A phenylalanine set among leucines and valines marks the largely helical site considered here, on the antirestriction protein of Geomicrobium sp. JCM 19055. The binder is a 93-residue minibinder. All structures and outcomes below are computed predictions, with no experimental test behind them.

Target sequence: MLQSNQELGDFNILVDCCDELEDAVKLFEEGNYLIHEASTDEELGHSLMEARGYLDHLPEEVTYCFDYDDYGFQEQCNGLFYKGSEHYIEVI

Starting binder sequence: SPNVDLDDVLNKVENATPDEAIAIIKDAVIKGMTSKDFIVVLMGMIMNGMTITKEQGDKIIDLFKLQKKLQPYEPGDKVTVSDVKFLVDRLIN

Computed backbone of the complex, before any changes:
Amino acid sequence: MLQSNQELGDFNILVDCCDELEDAVKLFEEGNYLIHEASTDEELGHSLMEARGYLDHLPEEVTYCFDYDDYGFQEQCNGLFYKGSEHYIEVI
Amino acid sequence: SPNVDLDDVLNKVENATPDEAIAIIKDAVIKGMTSKDFIVVLMGMIMNGMTITKEQGDKIIDLFKLQKKLQPYEPGDKVTVSDVKFLVDRLIN
């Protein structure tokens, strides 16, 4: 499969999540984003903890009991995210 | 659309001249290409470094208007003529 087709998979997701096409194009070209495969704030919270490496450093009891929903919600308040049906876009 | 394979269209357009790309897009639009797939193909053309004339850009905008006539109520469609014009302007050098 051609490399351009693989890269356009991200653009397809960005278009679905962003409010404006111009935002999707800018993010795609600049590459300062992370796509989280998540449909809910809880799934986003888990994805964020995993992507940031926090799960590697915590005991299983802590990671098992962690409030992923609250973390996902709070991080959206602290950063810039776009939400689609099956993805969140984190602007980094 | 079940009748349009986006990857096939992208592969055909990759090494096409601007006029060949327009013909490929027209065929895809007639076969039921979605508005989202239309702008993905345009982004692919931009990524490949294709440059077009204003006249060729006008033809692409007309093909999108045709797409809208053929698919007037796509579920979840948020792609506008202005969106297409934005991408077409990036292809015009």
């Amino acid at each position: 499969m051609l490399q351009s087709n693989q890269e356009l998979g991200d653009f397809n997701i960005l278009v679905d999540c962003c409010d404006e096409l111009e935002d999707a194009v800018k993010l795609f070209e600049e590459g300062n984003y992370l796509i989280h495969e998540a449909s809910t704030d809880e799934e986003l919270g888990h994805s964020l903890m995993e992507a940031r490496g926090y799960l590697d450093h915590l005991p299983e009891e802590v990671t098992y009991c962690f409030d992923y929903d609250d973390y996902g919600f709070q991080e959206q308040c602290n950063g810039l995210f776009y939400k689609g049906s099956e993805h969140y876009i984190e602007v980094i | 659309s079940p009748n349009v394979d986006l990857d096939d269209v992208l592969n055909k357009v990759e090494n096409a001249t601007p006029d060949e790309a327009i013909a490929i897009i027209k065929d895809a639009v007639i076969k039921g290409m979605t508005s989202k797939d239309f702008i993905v193909v345009l982004m692919g053309m931009i990524m490949n470094g294709m440059t077009i004339t204003k006249e060729q850009g006008d033809k692409i905008i007309d093909l999108f208007k045709l797409q809208k006539k053929l698919q007037p109520y796509e579920p979840g469609d948020k792609v506008t003529v202005s969106d297409v014009k934005f991408l077409v302007d990036r292809l015009i050098n």

Initially, binder helix 3 lies across target L8, F11, V15 and F28, and helix 1 meets target N5 and L8. Helix 5 covers target L21, E22 and V25, while binder K36, K78 and R90 supply polar contacts.

Step 1 combines V40I in helix 3 with F86Y in helix 5, and the design outperforms the start in silico, becoming the running best. Where valine touches only target L8, the larger isoleucine also reaches F11 and N12. Tyrosine keeps the phenylalanine's contacts with target E22 and V25. Fuller packing is a plausible cause, but neither change is isolated.

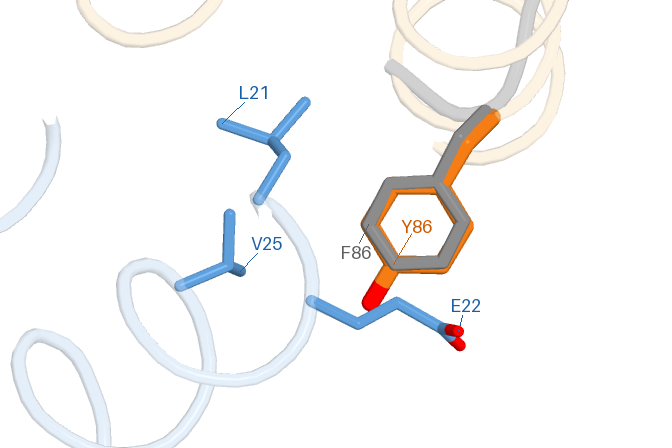
F86Y beside target L21, E22 and V25, with the old side chain in gray, the new one in orange and target residues in blue. Only one of the repeated predictions is pictured each time, with dashes for its possible hydrogen bonds; only those that persist from model to model count as bonds in the text.

Step 2, the loop change V79L, is predicted to bind more tightly and is carried forward. Valine has no persistent target contact, whereas leucine grazes target V15, and binder I39 shifts from V15 to target F11 and L21. The benefit may come partly from this rearranged hydrophobic packing.

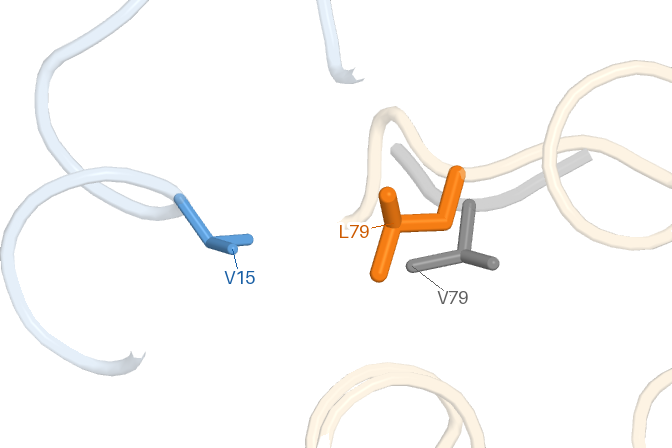
V79L beside target V15.

Step 3 pairs I39V in helix 3 with D83E in helix 5 and performs comparably in silico, so neither change is kept. The smaller valine still contacts target F11 and L21. Glutamate retains the aspartate's contact with target L21 and adds a hydrogen bond to its backbone, while binder L79 also reaches L21. These additions bring no evident net gain.

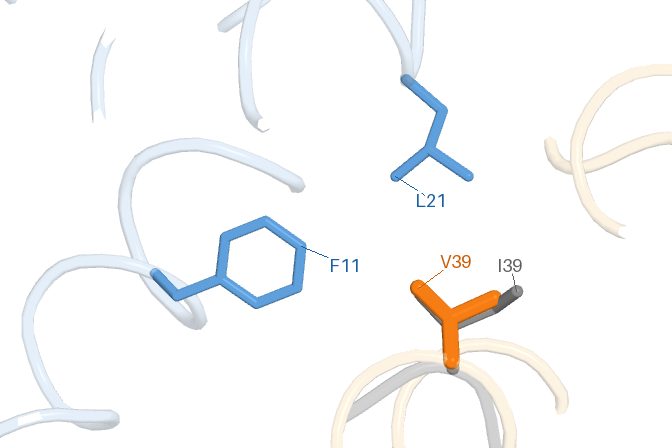
I39V beside target F11 and L21.

In step 4, I40F and N48H, both in helix 3, give a design that underperforms in silico and is dropped. Phenylalanine meets target L8 and N12, as isoleucine does in the running best. Histidine brushes target M1, where asparagine has no stable contact, and binder L10 loses target N5. The bulky ring may disturb nearby packing, although either change could be responsible.

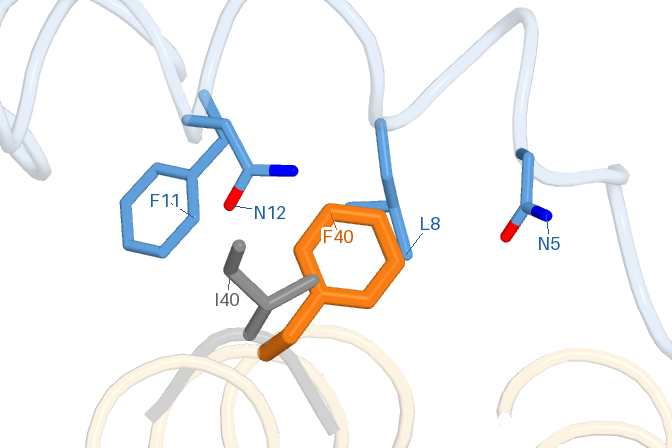
I40F among target N5, L8, F11 and N12.

Step 5 introduces N48M in helix 3 and Y86V in helix 5; the variant is predicted to bind more weakly and is set aside. Neither residue at position 48 engages the target steadily. Valine gives up the tyrosine's contacts with target E22 and V25, probably because it is too short, and a new contact between binder R90 and target V25 apparently fails to compensate.

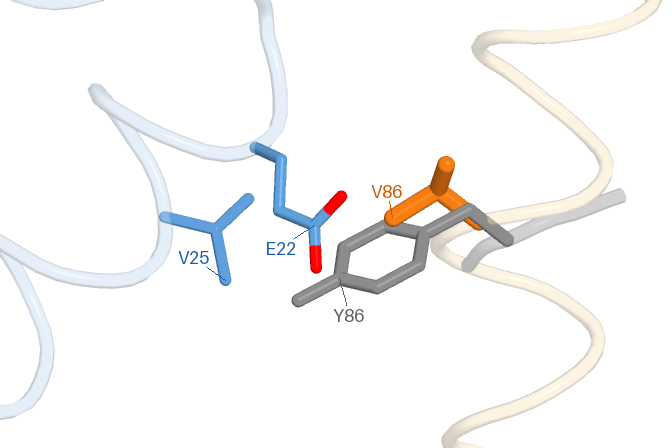
Y86V beside target E22 and V25.

Step 6, D7Q in helix 1 with K36F in helix 3, underperforms in silico and is not retained. Lysine hydrogen-bonds to target N12 and forms a salt bridge with D16, whereas phenylalanine merely rests against V15 and D16. Binder positions 7 and 10 also lose touch with target N5, and binder I39 with target L21. The missing polar bonds are a likely contributor.

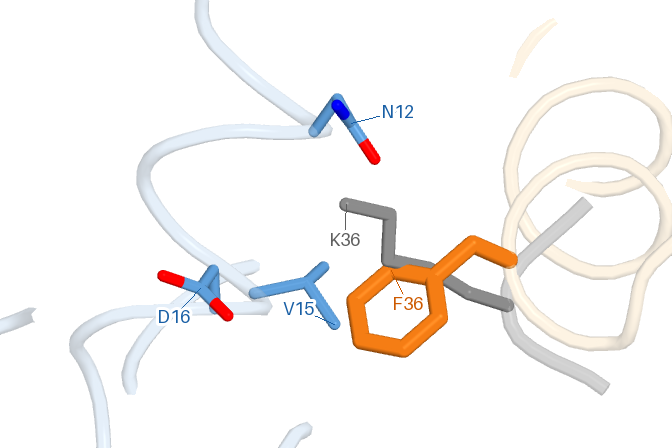
K36F beside target N12, V15 and D16.

With K36T and G44Y in helix 3, step 7 is predicted to bind more weakly, leaving the running best unchanged. Threonine only skims target N12 and cannot replace the salt bridge to D16. Tyrosine lies against target S4 and L8, where glycine scarcely reaches L8, but binder L10 loses target N5. The added packing seems not to offset these losses.

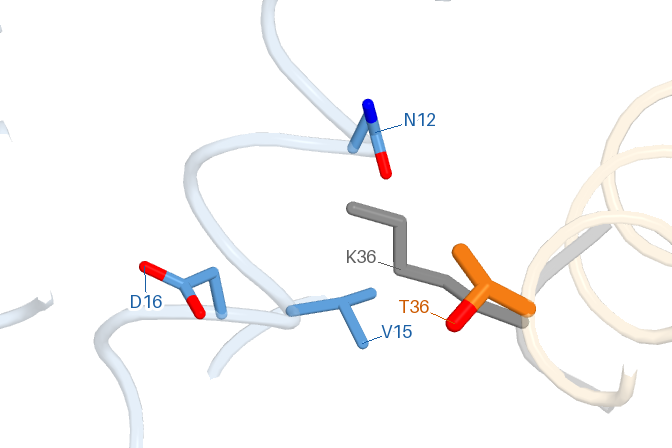
K36T beside target N12, V15 and D16.

Step 8 makes I40L in helix 3 and L87E in helix 5, underperforms by a wide margin in silico and is discarded. Beforehand, binder I40 contacts target L8 and N12, and binder L87 contacts target L21. The variant cannot be placed reliably, so its contacts are unknown. A charge against L21 would plausibly be costly, though the altered branching at position 40 may also matter.

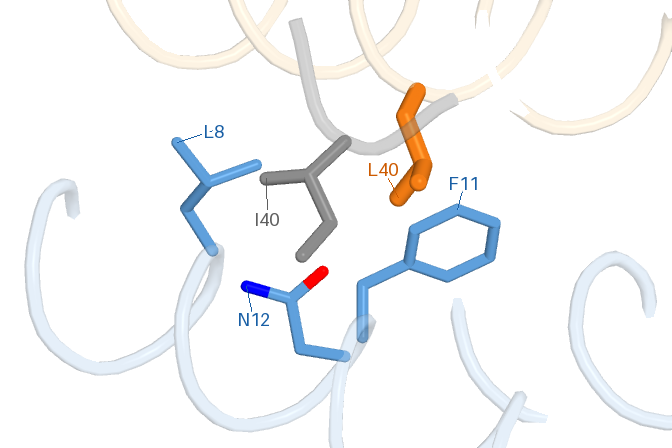
I40L among target L8, F11 and N12.

Step 9 joins the loop change K78L to L87N in helix 5; it is predicted to bind much more weakly and is dropped. No dependable binding arrangement emerges. A leucine side chain cannot reproduce the lysine's hydrogen bonds to the backbone of target V15, D16 and C18, and asparagine is a poor partner for hydrophobic target L21. Either loss could account for the result.

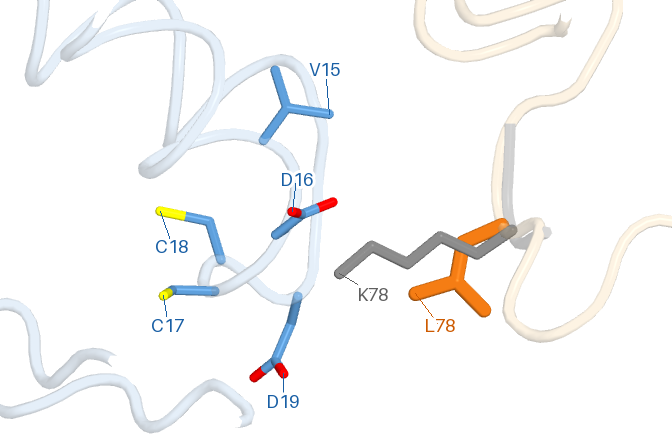
K78L laid onto the earlier design's pose, beside target V15, D16, C17, C18 and D19.

In step 10, E14R in helix 1 and M43Y in helix 3 together outperform the running best in silico, and both are kept. Arginine replaces the glutamate's packing against target L2 with a hydrogen bond to its backbone. Tyrosine preserves the methionine's contacts with target L8, F11, V25, F28 and E29 and adds a hydrogen bond to E29, so its ring and hydroxyl appear to suit a hydrophobic patch with an acidic edge. Binder I39, I40 and M47 lose target F11, L8 and F28, respectively. The new bonds may outweigh these losses, but the credit cannot be divided.

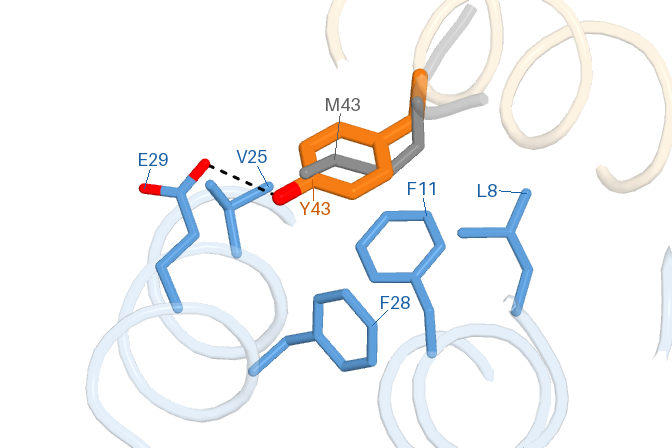
M43Y among target L8, F11, V25, F28 and E29.

Step 11, T51K in a loop, leaves predicted binding about the same and is not adopted. Neither side chain makes a lasting target contact, which probably explains the tolerance. Binder M47 loses target L2 without apparent cost.

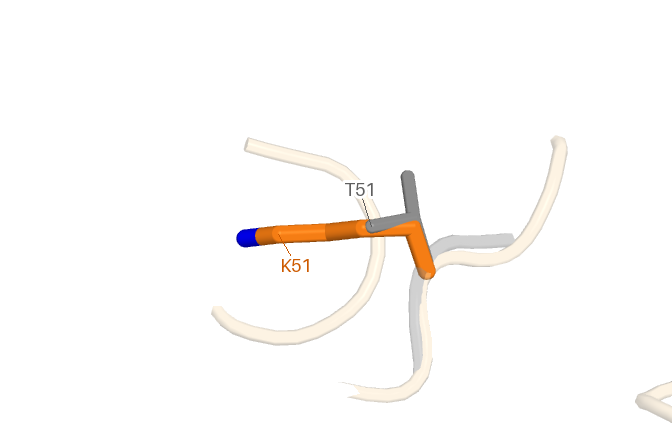
T51K, with no target residue close enough to be drawn.

Step 12 places L10M and R14H in helix 1 and roughly matches the running best in silico, without replacing it. Leucine sits against target N5 and L8, whereas methionine only brushes these and S4. Histidine trades the arginine's backbone hydrogen bond for packing against target L2, which binder M47 no longer reaches. This end of the interface seems to accept some variation.

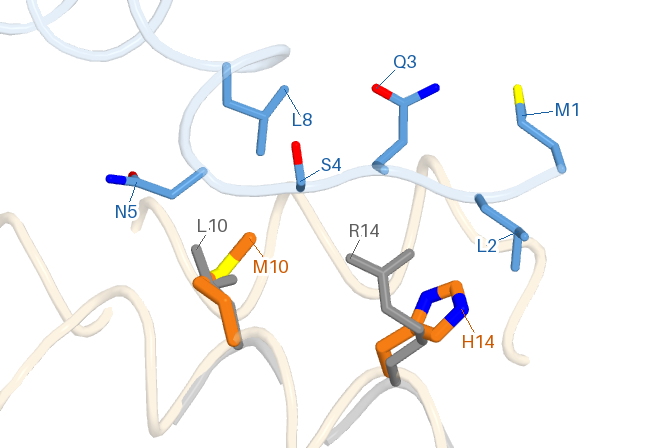
R14H and L10M beside target M1, L2, Q3, S4, N5 and L8.

Step 13, K36E in helix 3 with R90Y in helix 5, is predicted to bind far more weakly and is discarded. Glutamate removes the lysine's bonds to target N12 and D16 and puts a like charge near D16. Tyrosine exchanges the arginine's salt bridge to target E29 for glancing contact with V25 and E29, and binder Y43 loses its packing against E29. Lost attraction and new repulsion probably act together.

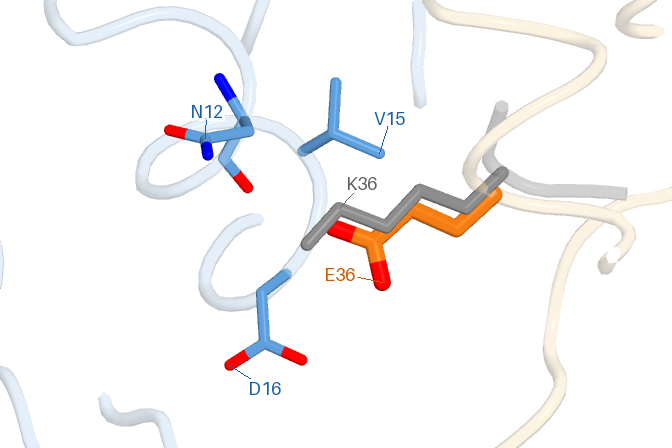
K36E beside target N12, V15 and D16.

Carrying L10T in helix 1 and D83Y in helix 5, step 14 greatly underperforms in silico and is not kept. In the running best, binder L10 contacts target N5 and L8, and binder D83 contacts target L21. The variant's position on the target is too uncertain for contacts to explain the result. Threonine may offer too little hydrophobic surface, or tyrosine may be too bulky.

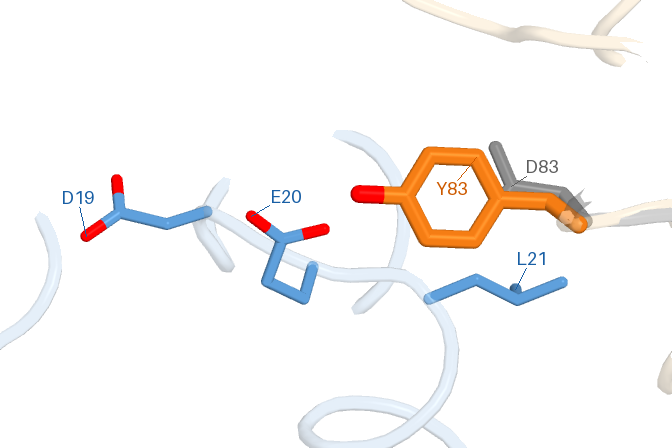
D83Y laid onto the earlier design's pose, beside target D19, E20 and L21.

Step 15 makes R90N alone, in helix 5, and the design is predicted to bind much more weakly, so arginine stays. The complex is no longer modelled with confidence. Short, neutral asparagine cannot form the arginine's salt bridge with target E29, and because the change is isolated, it points to this charge pair as an anchor.

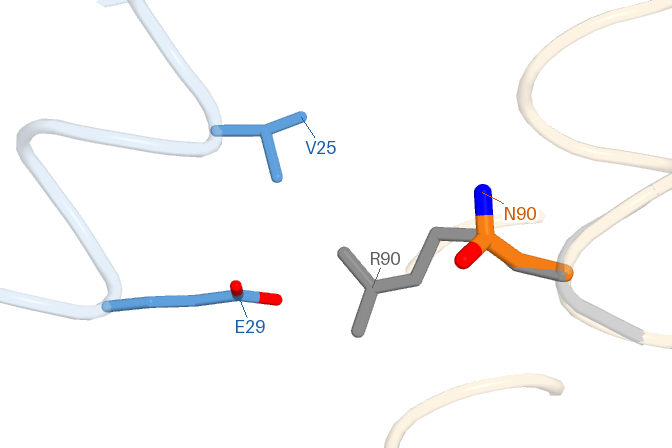
R90N laid onto the earlier design's pose, beside target V25 and E29.

Step 16 combines L87F and R90E in helix 5, underperforms severely in silico and is set aside. Phenylalanine keeps the leucine's contact with target L21 and adds V25. Glutamate, however, loses the salt bridge to target E29 and finds no steady partner, while binder Y43 loses its packing against E29. Given step 15, removing the arginine could suffice, leaving the effect of L87F unresolved.

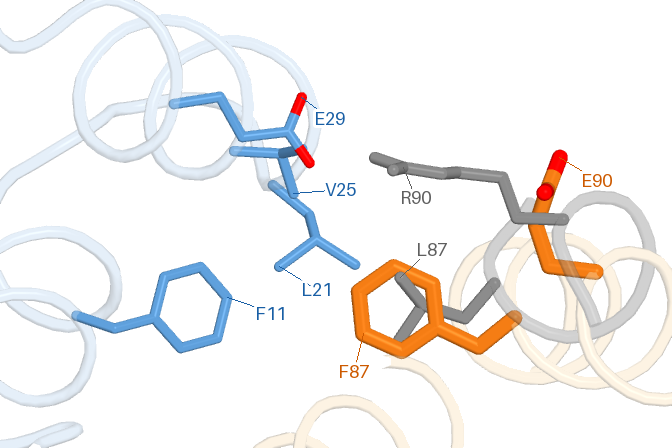
L87F and R90E beside target F11, L21, V25 and E29.

The best design overall comes from step 10 and carries E14R, V40I, M43Y, V79L and F86Y. It far outperforms the start in silico, and its interface is predicted with confidence.

Final binder sequence: SPNVDLDDVLNKVRNATPDEAIAIIKDAVIKGMTSKDFIIVLYGMIMNGMTITKEQGDKIIDLFKLQKKLQPYEPGDKLTVSDVKYLVDRLIN

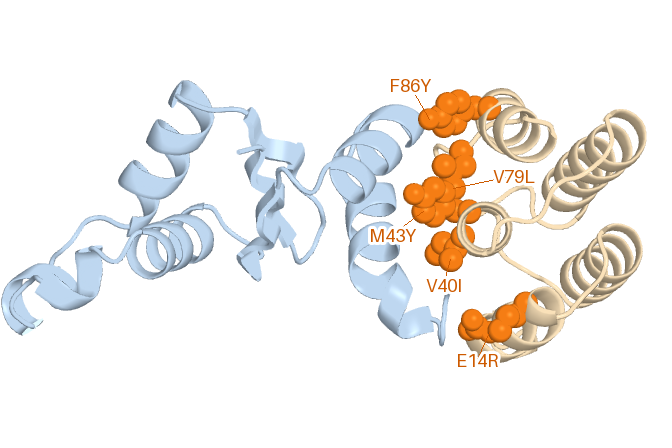
The whole final complex, with the target in pale blue, the binder in pale orange and side chains that differ from the start as orange spheres.

For this target, the predictions favor hydrophobic packing bordered by positive charges. At the center, they favor binder I40 against target F11 and N12, and a tyrosine at position 43 that spans the hydrophobic patch and hydrogen-bonds to target E29. Around these, they favor leucine at 79 near target V15, an aromatic ring at 86 over target E22 and V25, and nonpolar side chains at 10 and 87 against target L8 and L21, respectively. At the border, binder R90 pairs with target E29, binder K36 with target N12 and D16, and binder K78 with the target backbone.

The predictions disfavor replacing these basic residues, especially with acids at 36 or 90. Designs with a polar residue at 87, valine at 86, phenylalanine at 40 or tyrosine at 83 also fare poorly in silico. Of these preferences, only those for L79 and R90 rest on isolated changes; the rest are inferred from paired changes and modelled contacts.